# Fitting a minibinder to a DUF86 protein, mutation by mutation

How does a small helical protein cover a surface that is part charged and part greasy? This site on a bacterial DUF86 domain-containing protein presents lysines and an arginine, a polar asparagine and histidine, and a patch of isoleucine, tyrosine and phenylalanine. A binder has to shield the nonpolar groups while leaving the polar ones with partners or access to water.

The target sequence is: MKKDRDYIMFLEDIFESAKNIEEYTRGFSEIKFCSNEQVNDAVMRRFEIIGEATKHIPVKIKRKYPKIAWKKMAGMRNVLIHEYFGVNKDKLWKTIKEDVPDLKNKVAKILKEIDKGNKAKKLI

The starting 65-residue minibinder is: GLSPEEILEIGRQAYASGDPERMRAAGKQMAQVLYEMEESEDPDVDFELMDAYSDLLYEIIAALQ

A model of the two together, with the target as the first chain:
């Protein structure tokens, strides 16, 4: 069914957004990030994309890859909320530097596994 | 202490009231609870409840603009 492959598009959105966050913040200190409104806004939009896309990943796929922190990724939609109400601002930079690279690498591995399976089916 | 579900209902009432001070107070309380749910070590935390928090908080932020 077409729906069984729709989650791949959401995984690609997650990967690309995580990659963009890394690119936008390359070479930044926490102080520079907090003071750069343009970069901050760009990162917030990417967190929102990651969180929304994660909601569309089927539970059966989430269970297949339990090492991925799906709850934390879904919560990335909430970064704007936390910034607006001033909830734990110190955690944002740690999320960018530690969680984003980790989720990017894990999602990339899933996408490679799916691509290998698709190529094998075409050869058969 | 109030449960996360009771706090959500207070937020709904604050939003329905249109009162900016009520919405800001409820919004801050809800944002703190949402953060705690995100940081919970329980892998089976209620995603539906977290989504309800997020959706309402986005509406409150928009209303306060």
């Amino acid at each position: 069914m077409k729906k069984d492959r729709d989650y791949i598009m959401f995984l690609e959105d997650i990967f690309e957004s995580a990659k963009n966050i890394e690119e936008y913040t390359r070479g930044f200190s926490e102080i520079k990030f907090c003071s750069n409104e343009q970069v901050n806004d760009a990162v917030m939009r990417r967190f929102e994309i990651i969180g929304e896309a994660t909601k569309h990943i089927p539970v059966k796929i989430k269970r297949k890859y339990p090492k991925i922190a799906w709850k934390k990724m879904a919560g990335m939609r909430n970064v704007l909320i936390h910034e607006y109400f001033g909830v734990n601002k110190d955690k944002l930079w740690k999320t960018i530097k530690e969680d984003v690279p980790d989720l990017k690498n894990k999602v990339a591995k899933i996408l490679k596994e799916i691509d290998k399976g698709n190529k094998a089916k075409k050869l058969i | 202490g109030l449960s996360p579900e009771e706090i959500l209902e207070i937020g709904r009432q604050a939003y329905a009231s249109g009162d900016p001070e009520r919405m800001r107070a409820a919004g801050k309380q809800m944002a703190q609870v949402l953060y705690e749910m995100e940081e919970s070590e329980d892998p089976d935390v209620d995603f539906e409840l977290m989504d309800a928090y997020s959706d309402l908080l986005y509406e409150i932020i928009a209303a306060l603009q």

Every structure and binding outcome here is a computational prediction, with no measurement behind it. Each variant is built on the current lead, the best design so far, and compared with it. Mutations are always in the binder, and target residues are marked as such.

## 1. What does Met50→Ala + Ser54→Tyr + Tyr58→Gln do?

Predicted affinity increases, and this variant becomes the current lead. All three positions lie in helix 3. Ser54 hydrogen-bonds to target Asn78, whereas Tyr54 lies against target Arg77 and Ile81. Gln58 gives up the old tyrosine's hydrogen bond to the target Arg77 backbone and most of its contact with Ile81. Ala50 loses the packing against target Lys71, as do binder Val45 and Phe47. The new ring may outweigh these losses, though its effect is not isolated.

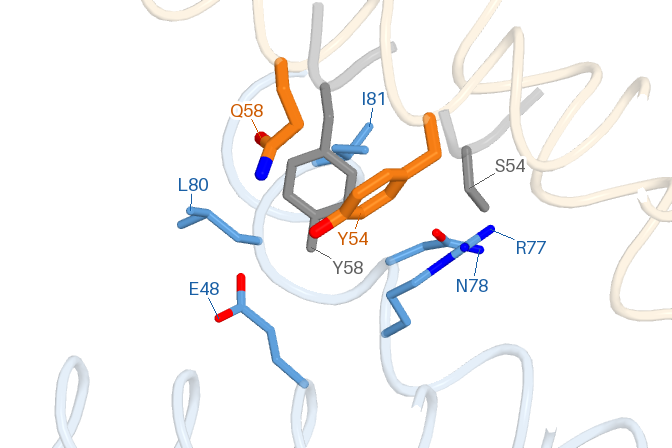
Ser54→Tyr + Tyr58→Gln near target Glu48, Arg77, Asn78 and Ile81, with old side chains gray, new ones orange and target residues blue. Only one of the repeated predictions is pictured each time, with dashes for its possible hydrogen bonds; some don't hold up in repeat predictions, and the text doesn't count them.

## 2. How does Ser40→Asn + Val45→Lys + Leu64→Ile fare?

Predicted affinity stays about the same, so the lead stands. In the loop, Asn40 drops a backbone hydrogen bond to target Lys71, but binder Glu39 picks one up, perhaps compensating. Lys45 finds no steady partner, and Ile64 in helix 3 only grazes target Tyr84.

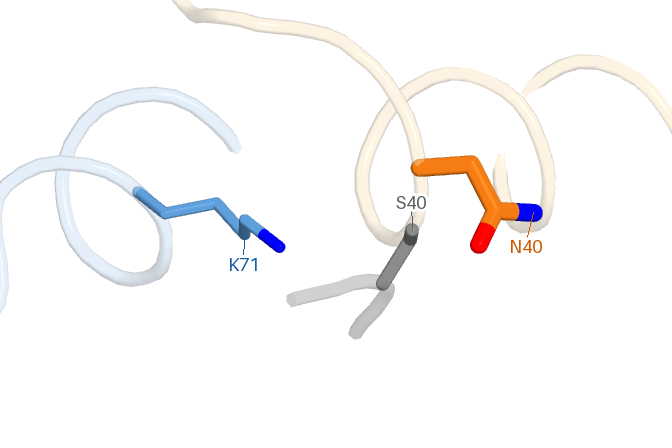
Ser40→Asn beside target Lys71.

## 3. What happens with Tyr54→Asp?

The result is a large predicted loss. Asp54 forms a salt bridge with target Arg77 but no longer reaches target Ile81, and binder Asp51 loses its salt bridge to target Lys55. Charge pairing apparently cannot replace a ring that covers both arginine and isoleucine. Tyr54 stays.

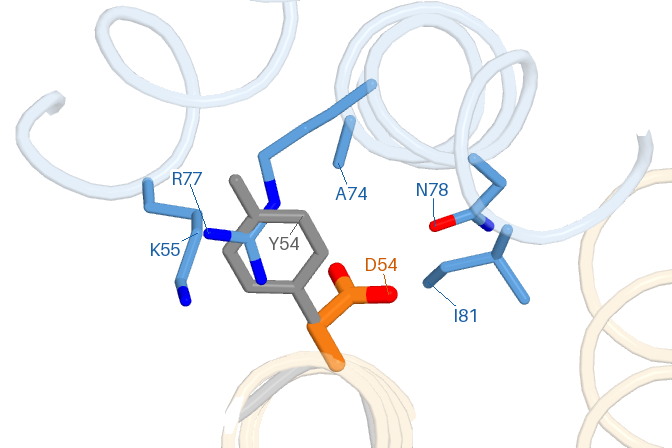
Tyr54→Asp near target Lys55, Arg77 and Ile81, with the old binder laid onto the new pose.

## 4. What comes of Tyr35→Phe + Met37→Glu + Val45→Leu?

There is little predicted change, and none of these is kept. In helix 2, Phe35 still rests on target Val87 and Asn88 but lacks the hydrogen bond to Asn88. Glu37 adds a salt bridge to target Lys71, while Leu45 makes no lasting contact and binder Leu34 slips off target Asn78. The gains and losses may cancel, or each may be small.

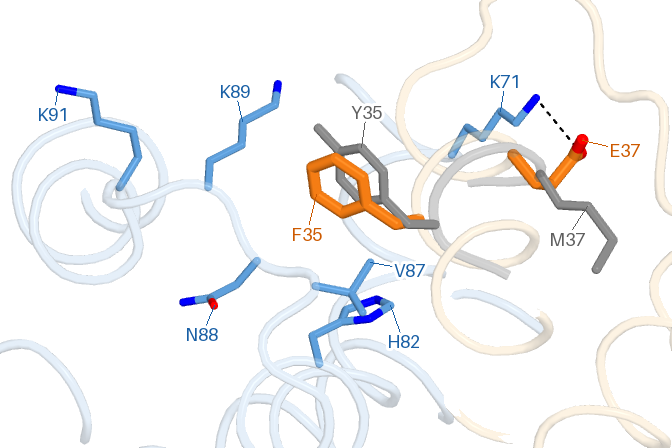
Tyr35→Phe + Met37→Glu with target Lys71, Val87, Asn88 and Lys91.

## 5. Where does Gly27→Val + Glu38→Thr + Gln65→Met take the design?

Predicted affinity decreases sharply, and the binder can no longer be placed reliably on the target. In the lead's helix 2, Gly27 just brushes target Phe85, while Glu38 hydrogen-bonds to target Asn78 and His82. The terminal Gln65 has no steady contact. That makes the helix 2 mutations the likelier causes, but this variant cannot separate them.

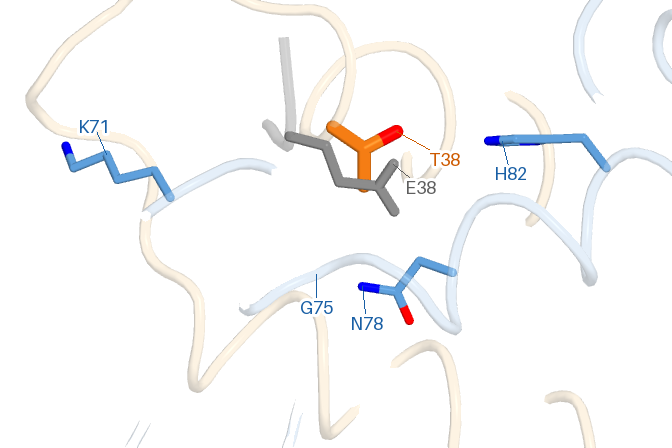
Glu38→Thr with target Lys71, Gly75, Asn78 and His82.

## 6. What is the effect of Arg24→Phe + Leu34→Gly + Leu64→Phe?

This combination brings a large predicted loss. Phe24 in helix 2 gains contact with target Tyr84 and Phe85, but Phe64 only skims Tyr84, and Gly34 loses leucine's packing against target Asn78. Binder Glu38 also lets go of target His82. Glycine removes a side chain and tends to destabilize helices, either of which could offset the new aromatic contact.

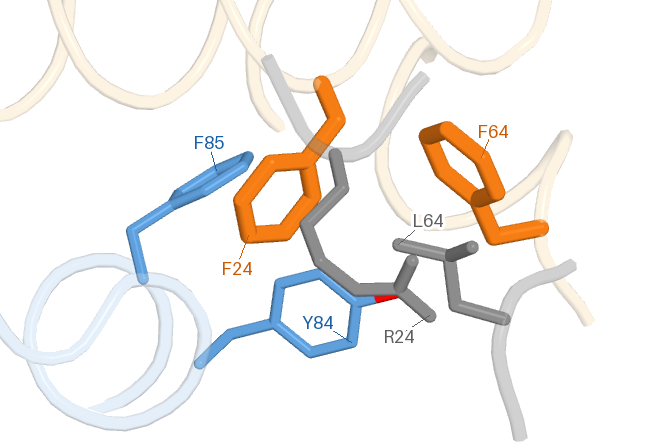
Arg24→Phe + Leu64→Phe beside target Tyr84 and Phe85.

## 7. What does Gly27→Phe do alone?

Predicted affinity falls steeply, with no trustworthy bound arrangement. Glycine has no side chain and sits at the edge of target Phe85. A bulky ring here plausibly blocks close approach or disturbs the binder's own packing. Valine may have caused similar trouble in variant 5.

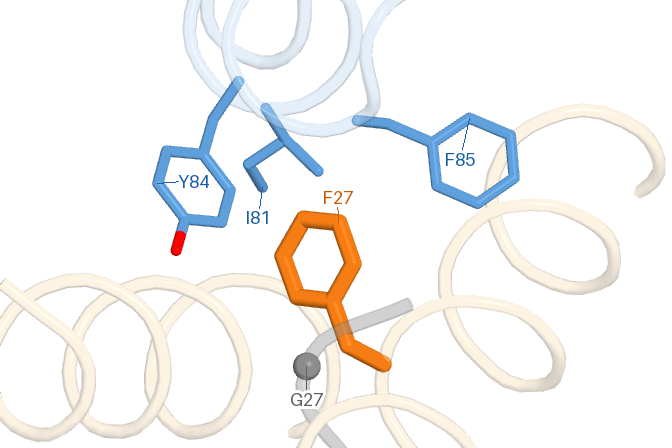
Gly27→Phe with target Ile81, Tyr84 and Phe85.

## 8. How does Leu64→Ile fare by itself?

Predicted affinity is essentially unchanged, and leucine stays. Leu64 packs against target Tyr84, while isoleucine makes only glancing contact. This packing at the end of helix 3 seems to contribute little.

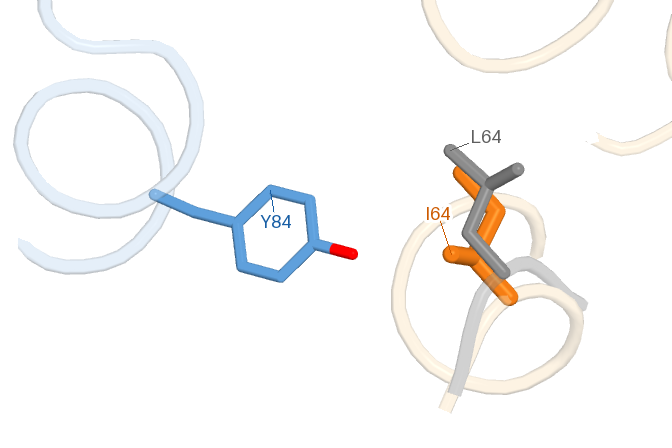
Leu64→Ile next to target Tyr84.

## 9. What follows from Ile7→Val + Lys28→Ile + Phe47→Trp?

A predicted gain follows, and all three mutations enter the current lead. Ile28 in helix 2 settles against target Phe85, which lysine hardly touched. Trp47 in helix 3 reaches target Lys55 and Ala74, where the previous lead's phenylalanine had no steady contact. The binder's loop also gains hydrogen bonds to target Lys71, while position 7 in helix 1 stays off the interface. Added nonpolar contact at 28 and 47 is a reasonable explanation, though neither can be credited alone.

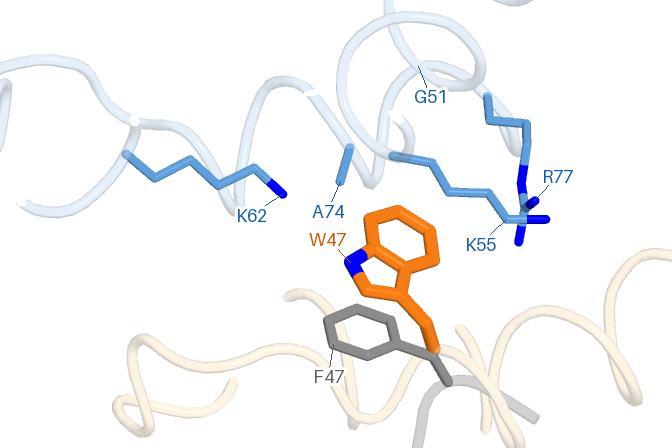
Phe47→Trp among target Gly51, Lys55, Ala74 and Arg77.

## 10. What happens with Asp44→Tyr?

Predicted affinity increases, and Tyr44 is carried forward. This loop position trades a negative charge for a neutral aromatic ring. Both residues merely graze target Lys71, so the contacts do not explain the gain.

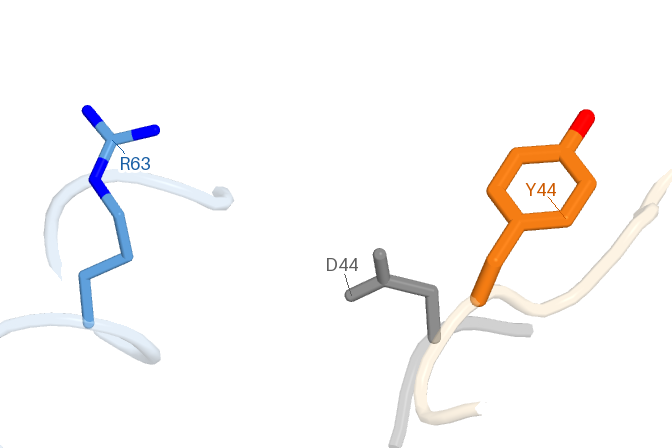
Asp44→Tyr with target Arg63.

## 11. What about Tyr44→Arg?

Predicted affinity decreases, so Tyr44 remains. Arginine has the same marginal contact with target Lys71. A positive charge may be unwelcome near this lysine-rich surface, but no change in contacts confirms that.

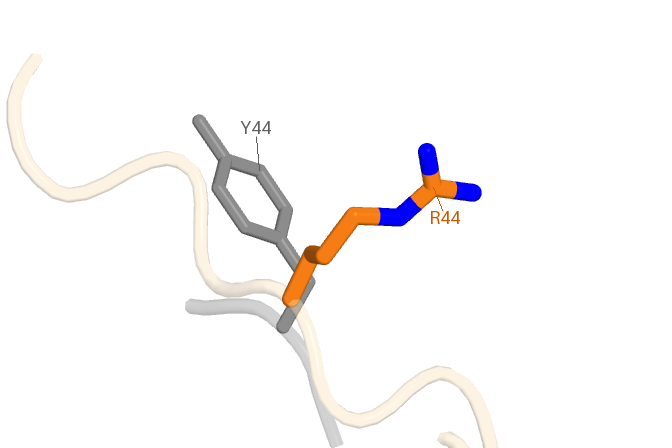
Tyr44→Arg, with no target residue close enough to be drawn.

## 12. How does Ser40→Asn + Tyr54→Phe + Ile60→Leu compare?

It gives a predicted loss. Phe54 keeps the packing against target Arg77 and Ile81, and position 60 in helix 3 still only brushes target Phe85. However, backbone hydrogen bonds linking binder residues 37, 40 and 42 to target Lys71 disappear, while Glu39 gains one. A looser loop could be responsible, but Ser40→Asn was tolerated in variant 2, so the missing tyrosine hydroxyl or Leu60 may matter too.

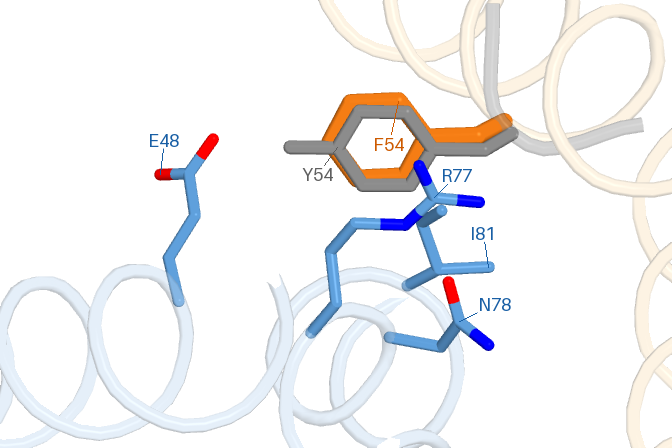
Tyr54→Phe near target Glu48, Arg77, Asn78 and Ile81.

## 13. What does Glu38→Ile do?

Predicted affinity decreases. Isoleucine keeps contact with target Gly75 and gains a backbone hydrogen bond to target Lys71, but its nonpolar side chain cannot reproduce glutamate's hydrogen bonds to target Asn78 and His82. Binder Leu34 also loses touch with that histidine. This spot appears to favor a side chain that can reach both polar groups and bond to them.

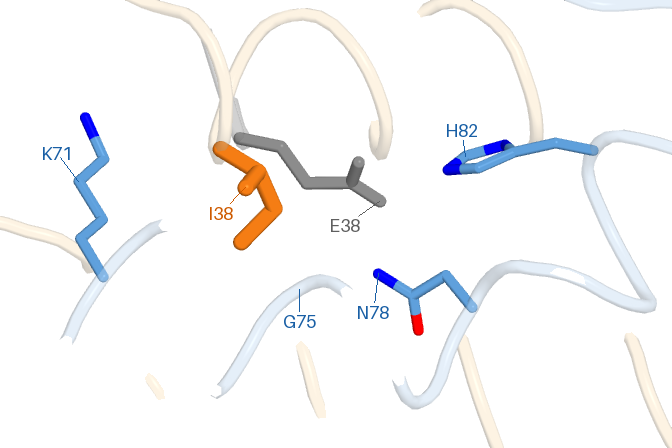
Glu38→Ile among target Lys71, Gly75, Asn78 and His82.

## 14. What comes of Leu34→His + Tyr35→Asp + Ala50→Leu?

The predicted loss is large. His34 gives up leucine's packing against target Asn78 and His82, and binder Glu38 separates from His82 as well. Asp35 makes a salt bridge to target Lys91 but loses the ring's packing with target Val87 and Asn88. Leu50 adds a backbone hydrogen bond to target Arg77. As in variant 3, new polar links do not seem to repay lost packing.

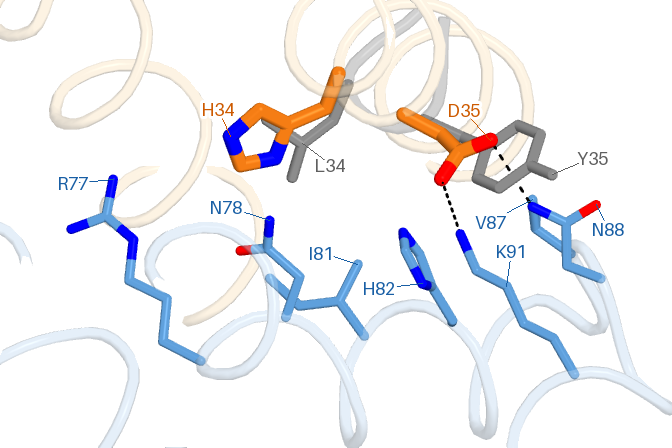
Leu34→His + Tyr35→Asp near target Asn78, His82, Val87, Asn88 and Lys91.

## 15. What is the effect of Leu64→Asn?

Predicted affinity holds roughly steady, and the lead is unchanged. Asparagine retains only a light touch on target Tyr84, and binder Tyr35 loses its packing with target His82. Tolerance of a polar residue strengthens the case that position 64 is peripheral.

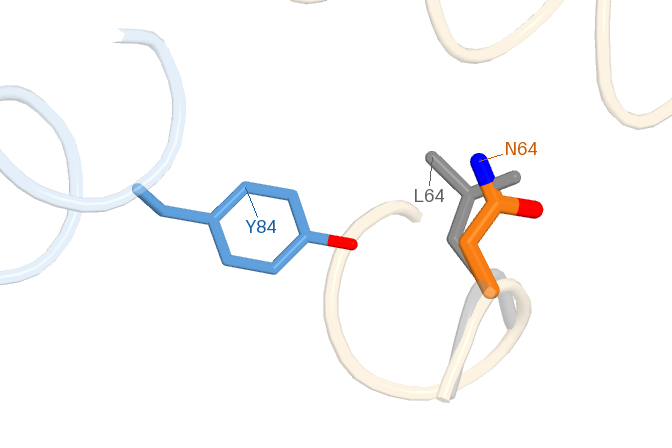
Leu64→Asn beside target Tyr84.

## 16. How does Ala31→Tyr + Glu38→Asn + Leu57→Phe fare?

Predicted affinity decreases greatly. Ala31 in helix 2 touches target Phe85, while Tyr31 also spreads over target Ile81, His82 and Gly86 and hydrogen-bonds to the histidine. Phe57 in helix 3 keeps leucine's partners, target Ile81 and Phe85. But the shorter Asn38 loses glutamate's hydrogen bonds, and binder Ile28, Leu34 and Tyr35 each lose packing. The tyrosine may be displacing its neighbors, although that cannot be separated from the change at 38.

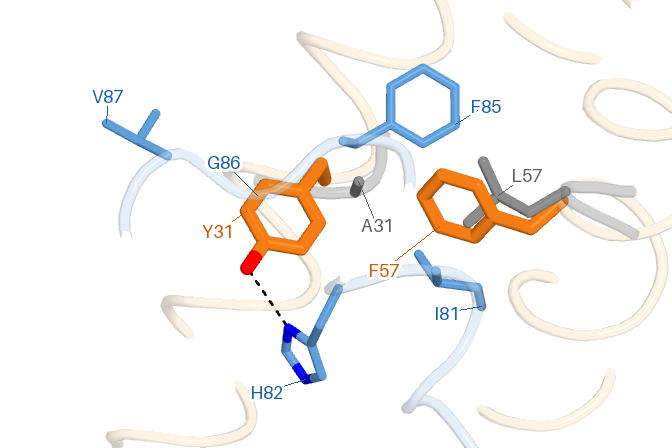
Ala31→Tyr + Leu57→Phe with target Ile81, His82, Phe85 and Gly86.

## 17. What follows from Gly27→Met + Leu34→Tyr + Leu57→Arg?

This variant shows a large predicted loss and yields no dependable model of the complex. It adds bulk at 27, enlarges the residue against target Asn78 and His82, and puts a charge where leucine met target Ile81 and Phe85. Any of these could contribute, but the result matches the other replacements of Gly27.

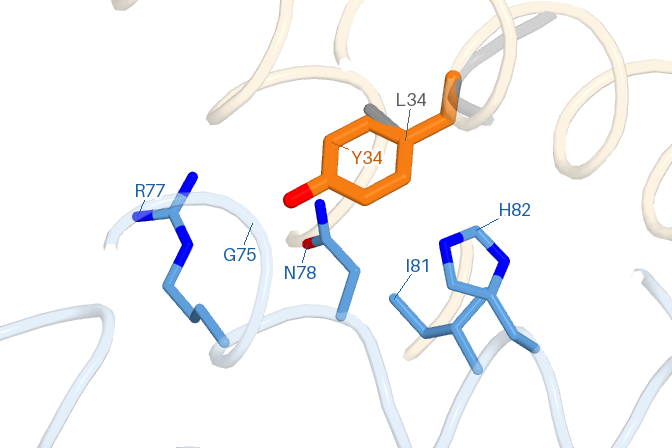
Leu34→Tyr near target Arg77, Asn78, Ile81 and His82, with the variant laid onto the earlier design's pose.

## 18. What happens with Leu34→Lys?

Predicted affinity drops sharply, and Leu34 stays. Lysine hydrogen-bonds to target Asn78, but it loses the packing with target His82 and brings a positive charge close to target Arg77. Binder Glu38 and Trp47 lose packing too. Repulsion probably contributes, though the losses in variants carrying glycine, histidine or tyrosine here suggest that leucine's size and nonpolar shape also matter.

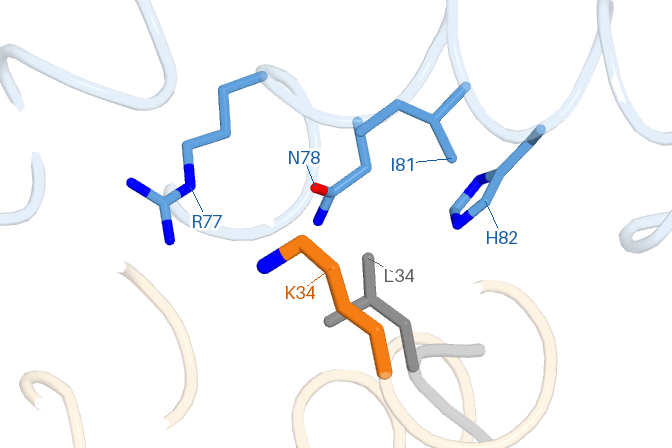
Leu34→Lys among target Arg77, Asn78, Ile81 and His82.

## The resulting design

The best design is variant 10, which carries Ile7→Val + Lys28→Ile + Asp44→Tyr + Phe47→Trp + Met50→Ala + Ser54→Tyr + Tyr58→Gln. It shows a large predicted gain over the start, and its interface is modelled with confidence.

Its sequence is: GLSPEEVLEIGRQAYASGDPERMRAAGIQMAQVLYEMEESEDPYVDWELADAYYDLLQEIIAALQ

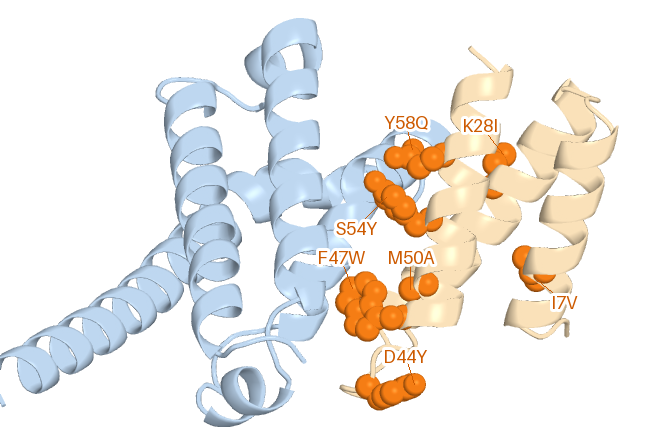
The whole final complex, with the target pale blue, the binder pale orange and side chains that differ from the start as orange spheres.

## What this target wants from a binder

On binder helix 2, the predictions favor a medium-sized nonpolar Leu34 and a long, hydrogen-bonding Glu38, both against target Asn78 and His82. They also favor keeping glycine at 27 and an aromatic ring at 35 over target Val87 and Asn88.

On helix 3, they favor Tyr54 across target Arg77 and Ile81. Nonpolar binder residues Ile28, Ala31, Leu57 and Ile61 cover the patch around target Phe85. Binder Trp47 and Asp51 meet target Lys55 and Arg77 with packing and salt bridges, respectively, though these roles are not tested singly. The loop holds target Lys71 through backbone hydrogen bonds and does best with tyrosine at 44, for unclear reasons. Position 64 tolerates isoleucine or asparagine.

The predictions argue against bulk at 27, positive charge at 34 or 44, and a shorter or nonpolar residue at 38. They also disfavor trading a well-packed ring for a salt bridge, even on a surface with so much positive charge.